Point mutations in a minibinder against a Moorena DUF4351 domain-containing protein

The target was a DUF4351 domain-containing protein from Moorena: MPLISRVEERAMKRALEKGFEQGFQQGLQQAFQEAVVKILQNQFESVSPELVAAINAIEDISVLKQLIDNSLESNSLEEFEQLLAQHHS

The starting minibinder was: MSRRRRRRRRLRRLRRLRRRLRRRYREAKREILEFLEELERRRSGDPKKLPLVKLVRDIIFRALSKAFRRNGASVDEAFLRAIAYAEEE

All structures and effects were computed rather than measured, with each effect judged by comparing predicted interfaces.

Mutant p.Arg24Ile showed enhanced predicted binding. In the binder's first helix, Arg24 had formed a salt bridge with target Glu21, whereas isoleucine lay against both Glu21 and Phe20. Binder Val75 and Phe79 also gained contact with target Leu16. The added nonpolar packing probably outweighed the lost charge pair, and this mutant became the incumbent.

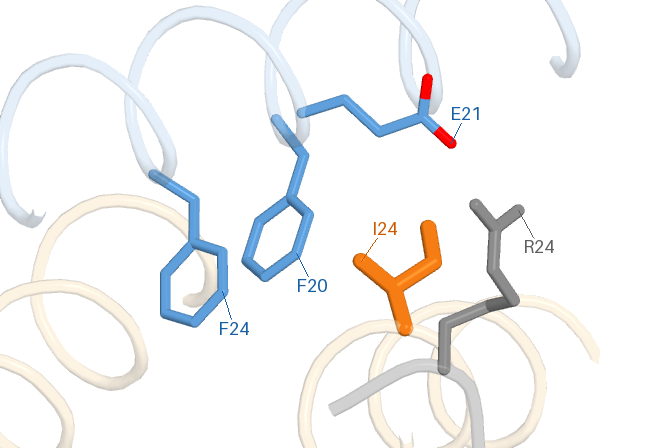
Mutation p.Arg24Ile, with the old side chain gray, the new one orange, and target Phe20, Glu21 and Phe24 blue. Here and below, any dashes link polar atoms that lie close in one sampled model; the discussion ignores those that don't recur across predictions.

In predicted binding, the p.Leu52Tyr variant improved on the incumbent. In the binder's second helix, tyrosine retained leucine's contacts with target Asn42, Gln43 and Leu72 and added a hydrogen bond to the Asn42 backbone. A ring bearing a hydroxyl appeared to suit this partly polar patch. Both mutations were carried forward in the new incumbent.

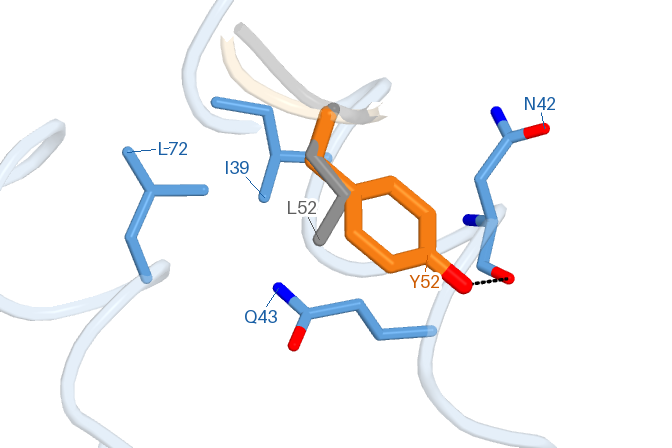
Mutation p.Leu52Tyr beside target Ile39, Asn42, Gln43 and Leu72.

When p.Glu87Gln was introduced into the incumbent, modelled binding declined sharply. Glu87, near the binder's C-terminus, had touched Leu3 in a target loop, while glutamine found no lasting partner. This small peripheral loss did not readily explain so large an effect.

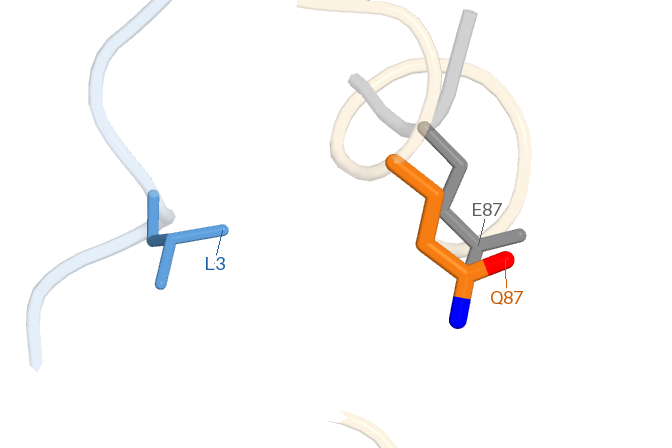
Mutation p.Glu87Gln beside target Leu3.

The p.Tyr25Ile mutation greatly lowered predicted affinity. Tyr25 in the binder's first helix had rested against target Phe24, but isoleucine met target Phe20 instead. The shorter, branched side chain was apparently a poor substitute for contact between aromatic rings.

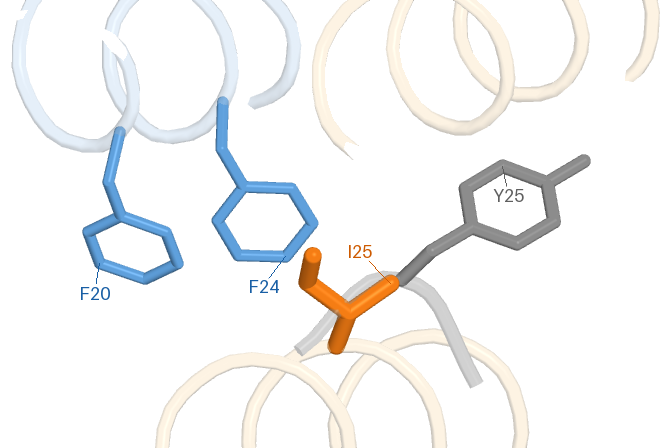
Mutation p.Tyr25Ile with target Phe20 and Phe24.

Mutant p.Asn71Leu showed greatly diminished predicted binding. Asn71 in the binder's second helix had contacted target Phe20 and Gly23 and hydrogen-bonded to the Gly23 backbone. Leucine kept only the Phe20 contact. Glycine leaves the backbone accessible, which probably favored a polar partner here.

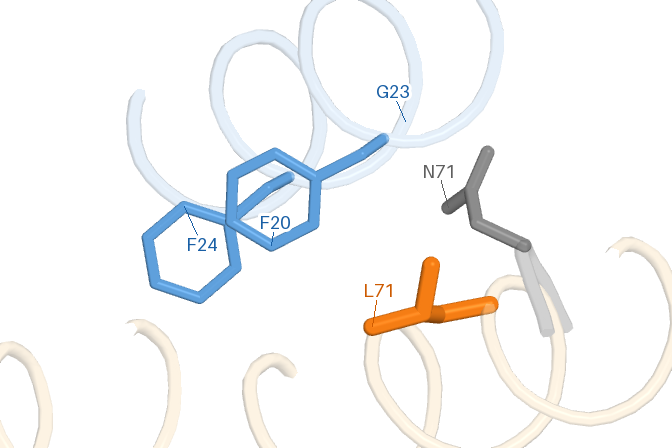
Mutation p.Asn71Leu near target Phe20, Gly23 and Phe24.

In modelled binding, the p.Leu21Tyr variant was severely impaired. Leu21 in the binder's first helix had spanned target Glu17 and Phe20, whereas tyrosine touched only Phe20. Neighboring binder Arg20 also lost its packing against target Glu17, suggesting that the larger ring disturbed the local fit.

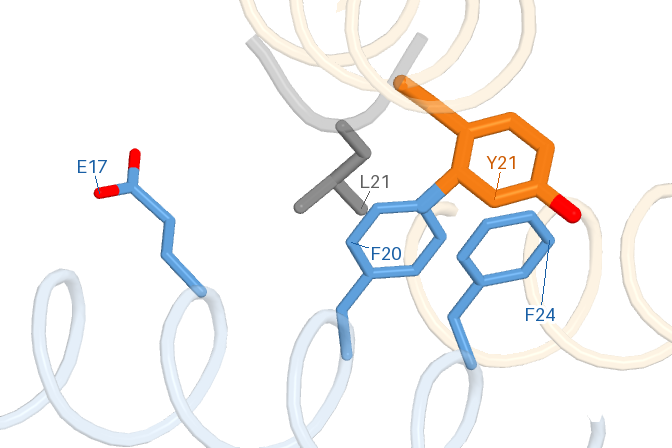
Mutation p.Leu21Tyr with target Glu17, Phe20 and Phe24.

When p.Val53Phe was introduced, predicted binding fell steeply. Val53 in the binder's second helix had only grazed target Leu72. Phenylalanine made fuller contact, but binder Arg43 lost target Leu72 and binder Leu39 lost target Ile68. The ring may have crowded an already occupied region.

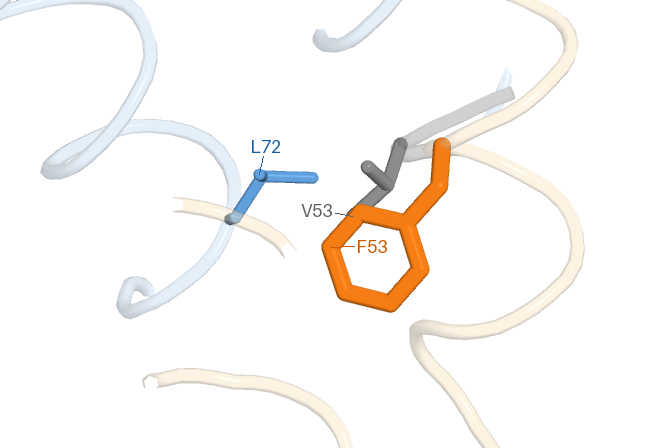
Mutation p.Val53Phe beside target Leu72.

The p.Arg42Gly mutation lowered computed affinity. Arg42 in the binder's first helix had formed a salt bridge with target Asp69, and glycine made no persistent contact. Loss of the charge pair was the likely cause, perhaps compounded by glycine's low helix propensity.

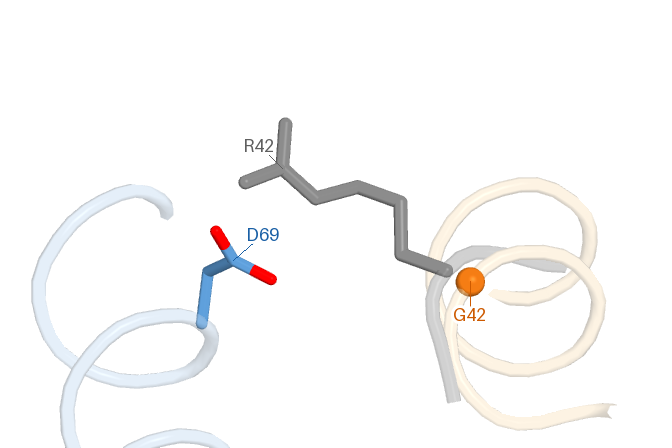
Mutation p.Arg42Gly beside target Asp69.

For mutant p.Ile60Met, predicted binding was much diminished. Ile60 in the binder's second helix had sat against target Phe32 and Ala35, while methionine kept Phe32 and exchanged Ala35 for Ala31. Both side chains are nonpolar, so isoleucine's compact, branched shape seemed to matter.

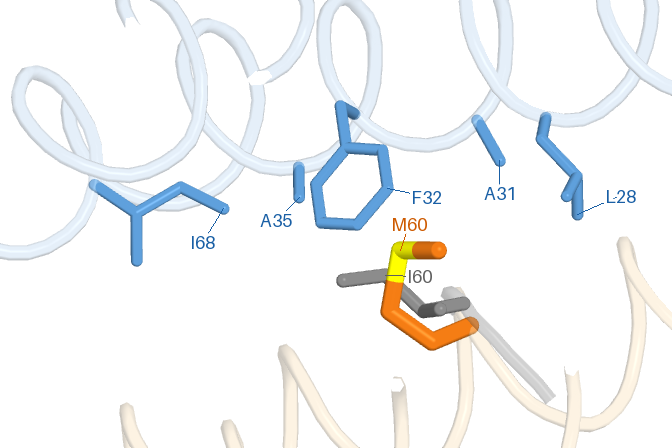
Mutation p.Ile60Met among target Leu28, Ala31, Phe32, Ala35 and Ile68.

In computed binding, the p.Arg43His variant was strongly impaired. At this position in the binder's first helix, histidine still touched target Leu72 and Glu73, but the salt bridge to target Asp69 gave way to a hydrogen bond. Binder Lys49 also lost hydrogen bonds to target Gln43 and the Ser74 backbone. The acidic patch probably preferred a long, charged side chain to a mostly neutral ring.

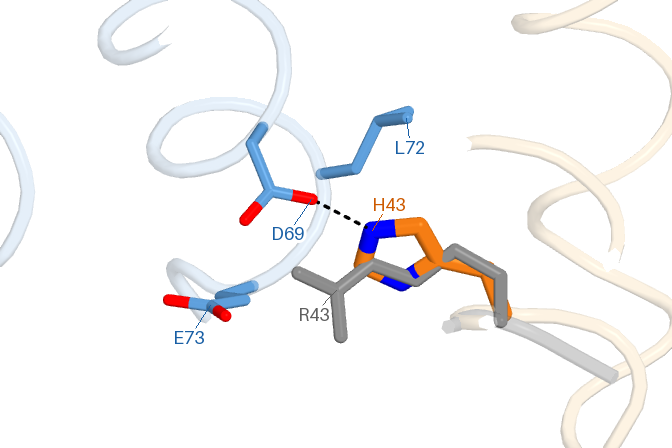
Mutation p.Arg43His with target Asp69, Leu72 and Glu73.

When p.Tyr52His was introduced into the incumbent, predicted binding declined. Histidine contacted target Ile39 and Gln43, giving up tyrosine's packing against target Asn42 and Leu72 and its backbone hydrogen bond. The smaller, more polar ring seemed unable to span the patch that both leucine and tyrosine had covered.

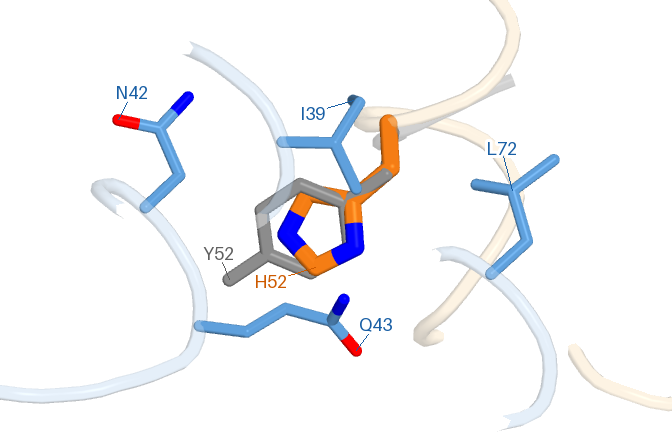
Mutation p.Tyr52His beside target Ile39, Asn42, Gln43 and Leu72.

The p.Ala28Pro mutation sharply reduced modelled affinity. Both residues touched target Phe24, but with proline, binder Leu21 lost contact with target Phe20. Proline lacks the backbone amide hydrogen used in helical bonding and may have distorted the binder's first helix.

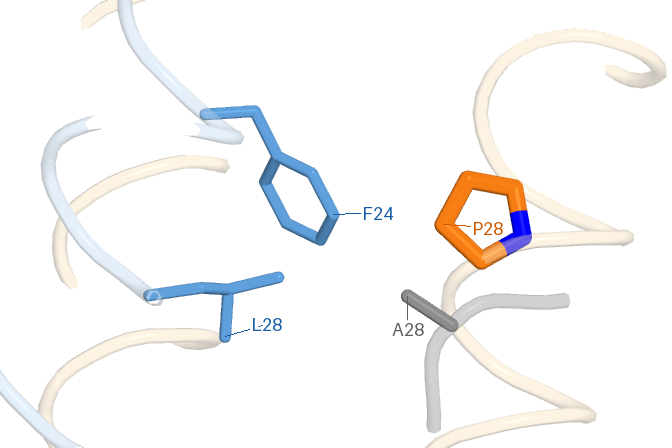
Mutation p.Ala28Pro near target Phe24 and Leu28.

Mutant p.Ile24Phe showed far weaker predicted binding. The new ring kept isoleucine's contacts with target Phe20, Glu21 and Phe24 and also reached Gln25. Further along the helix, however, binder Arg13 lost its salt bridge to target Glu9 and binder Leu17 lost target Lys13. The extra bulk may have shifted how the helix sat.

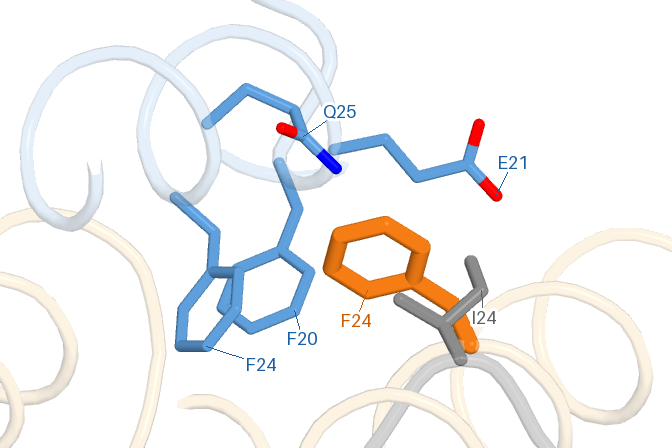
Mutation p.Ile24Phe, with the old binder overlaid on the new pose, near target Phe20, Glu21, Phe24 and Gln25.

In predicted binding, the p.Ile32Leu variant was heavily impaired. Either isomer in the binder's first helix contacted target Phe32, so the direct contacts did not explain the result. Elsewhere, binder Leu39 lost target Ile68 and binder Tyr52 lost target Leu72.

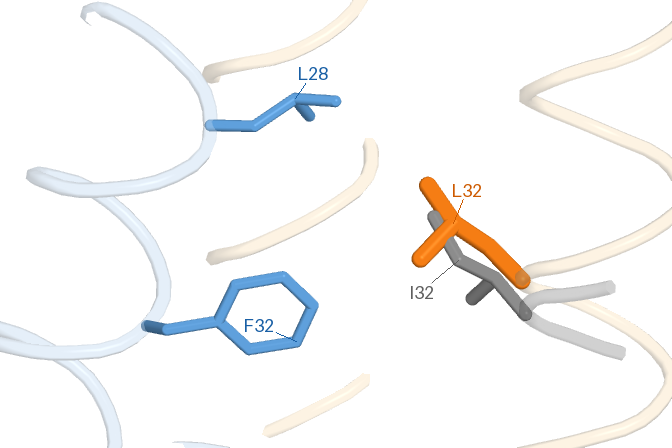
Mutation p.Ile32Leu with target Leu28 and Phe32.

When p.Ile24Ala was introduced, computed binding dropped sharply. Alanine maintained none of isoleucine's contacts with target Phe20, Glu21 and Phe24, and binder Asn71 and Val75 also lost target Phe20. Together with the arginine and phenylalanine results, this suggested a preference for a medium-sized nonpolar side chain.

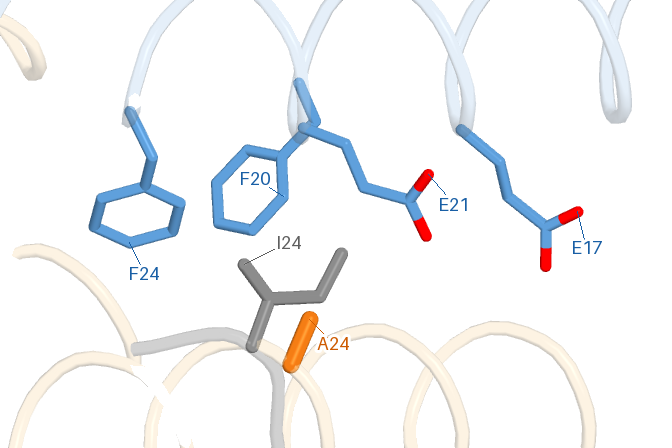
Mutation p.Ile24Ala near target Glu17, Phe20, Glu21 and Phe24.

The p.Leu39Arg mutation greatly lowered expected affinity. Leu39 in the binder's first helix had nestled against target Ile68, Asp69 and Leu72, whereas arginine made only a salt bridge with Asp69. As at binder position 24, a charge pair appeared to be worth less than well-fitted nonpolar packing.

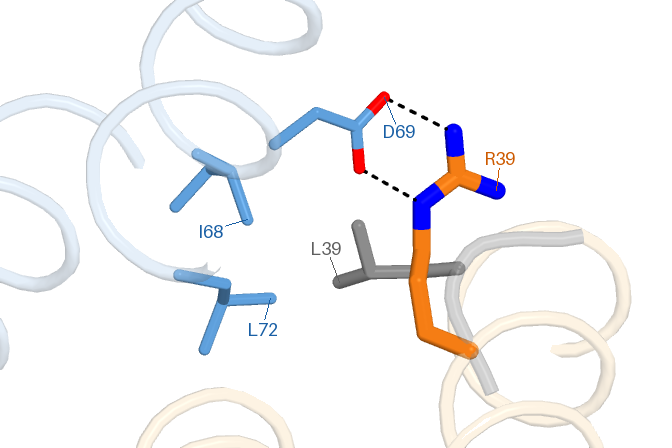
Mutation p.Leu39Arg beside target Ile68, Asp69 and Leu72.

The best design overall was p.Arg24Ile/p.Leu52Tyr, which had a confidently modelled interface and far better predicted binding than the starting minibinder. Its sequence was: MSRRRRRRRRLRRLRRLRRRLRRIYREAKREILEFLEELERRRSGDPKKLPYVKLVRDIIFRALSKAFRRNGASVDEAFLRAIAYAEEE

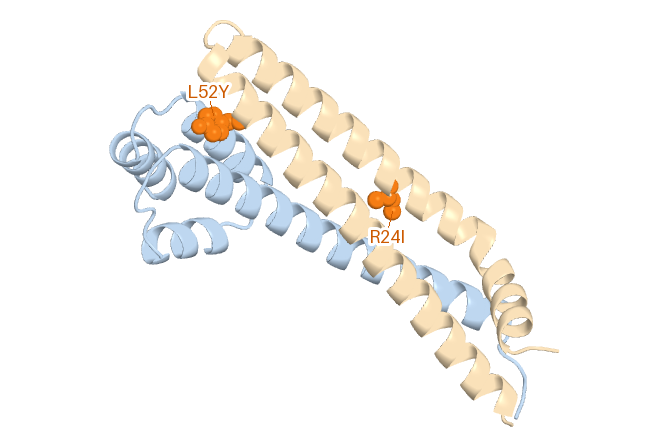
The whole p.Arg24Ile/p.Leu52Tyr complex, with the target pale blue, the binder pale orange and the mutated side chains as orange spheres.

Overall, the predictions favored a binder whose two helices covered the target's nonpolar surface at Phe20, Phe24, Phe32, Ile68 and Leu72 with closely fitted side chains. On the binder, this meant isoleucine at positions 24, 32 and 60, leucine at 21 and 39, an aromatic tyrosine at 25 and a small, helix-forming alanine at 28. Polar groups were favored where they had specific partners: binder Tyr52 and Asn71 bonded to the target backbone at Asn42 and Gly23, respectively, and binder Arg42 and Arg43 paired with target Asp69. Binder Glu87 was preferred to glutamine for reasons that remained unclear.

The predictions disfavored bulky rings at binder positions 21, 24 and 53, alanine at 24, proline at 28, the smaller histidine ring at 52, and arginine in place of nonpolar packing at 24 or 39. They also penalized removing the charge at 42 or 43 or the amide at 71. Even conservative nonpolar exchanges at 32 and 60 were costly, suggesting that side-chain shape mattered alongside hydrophobicity.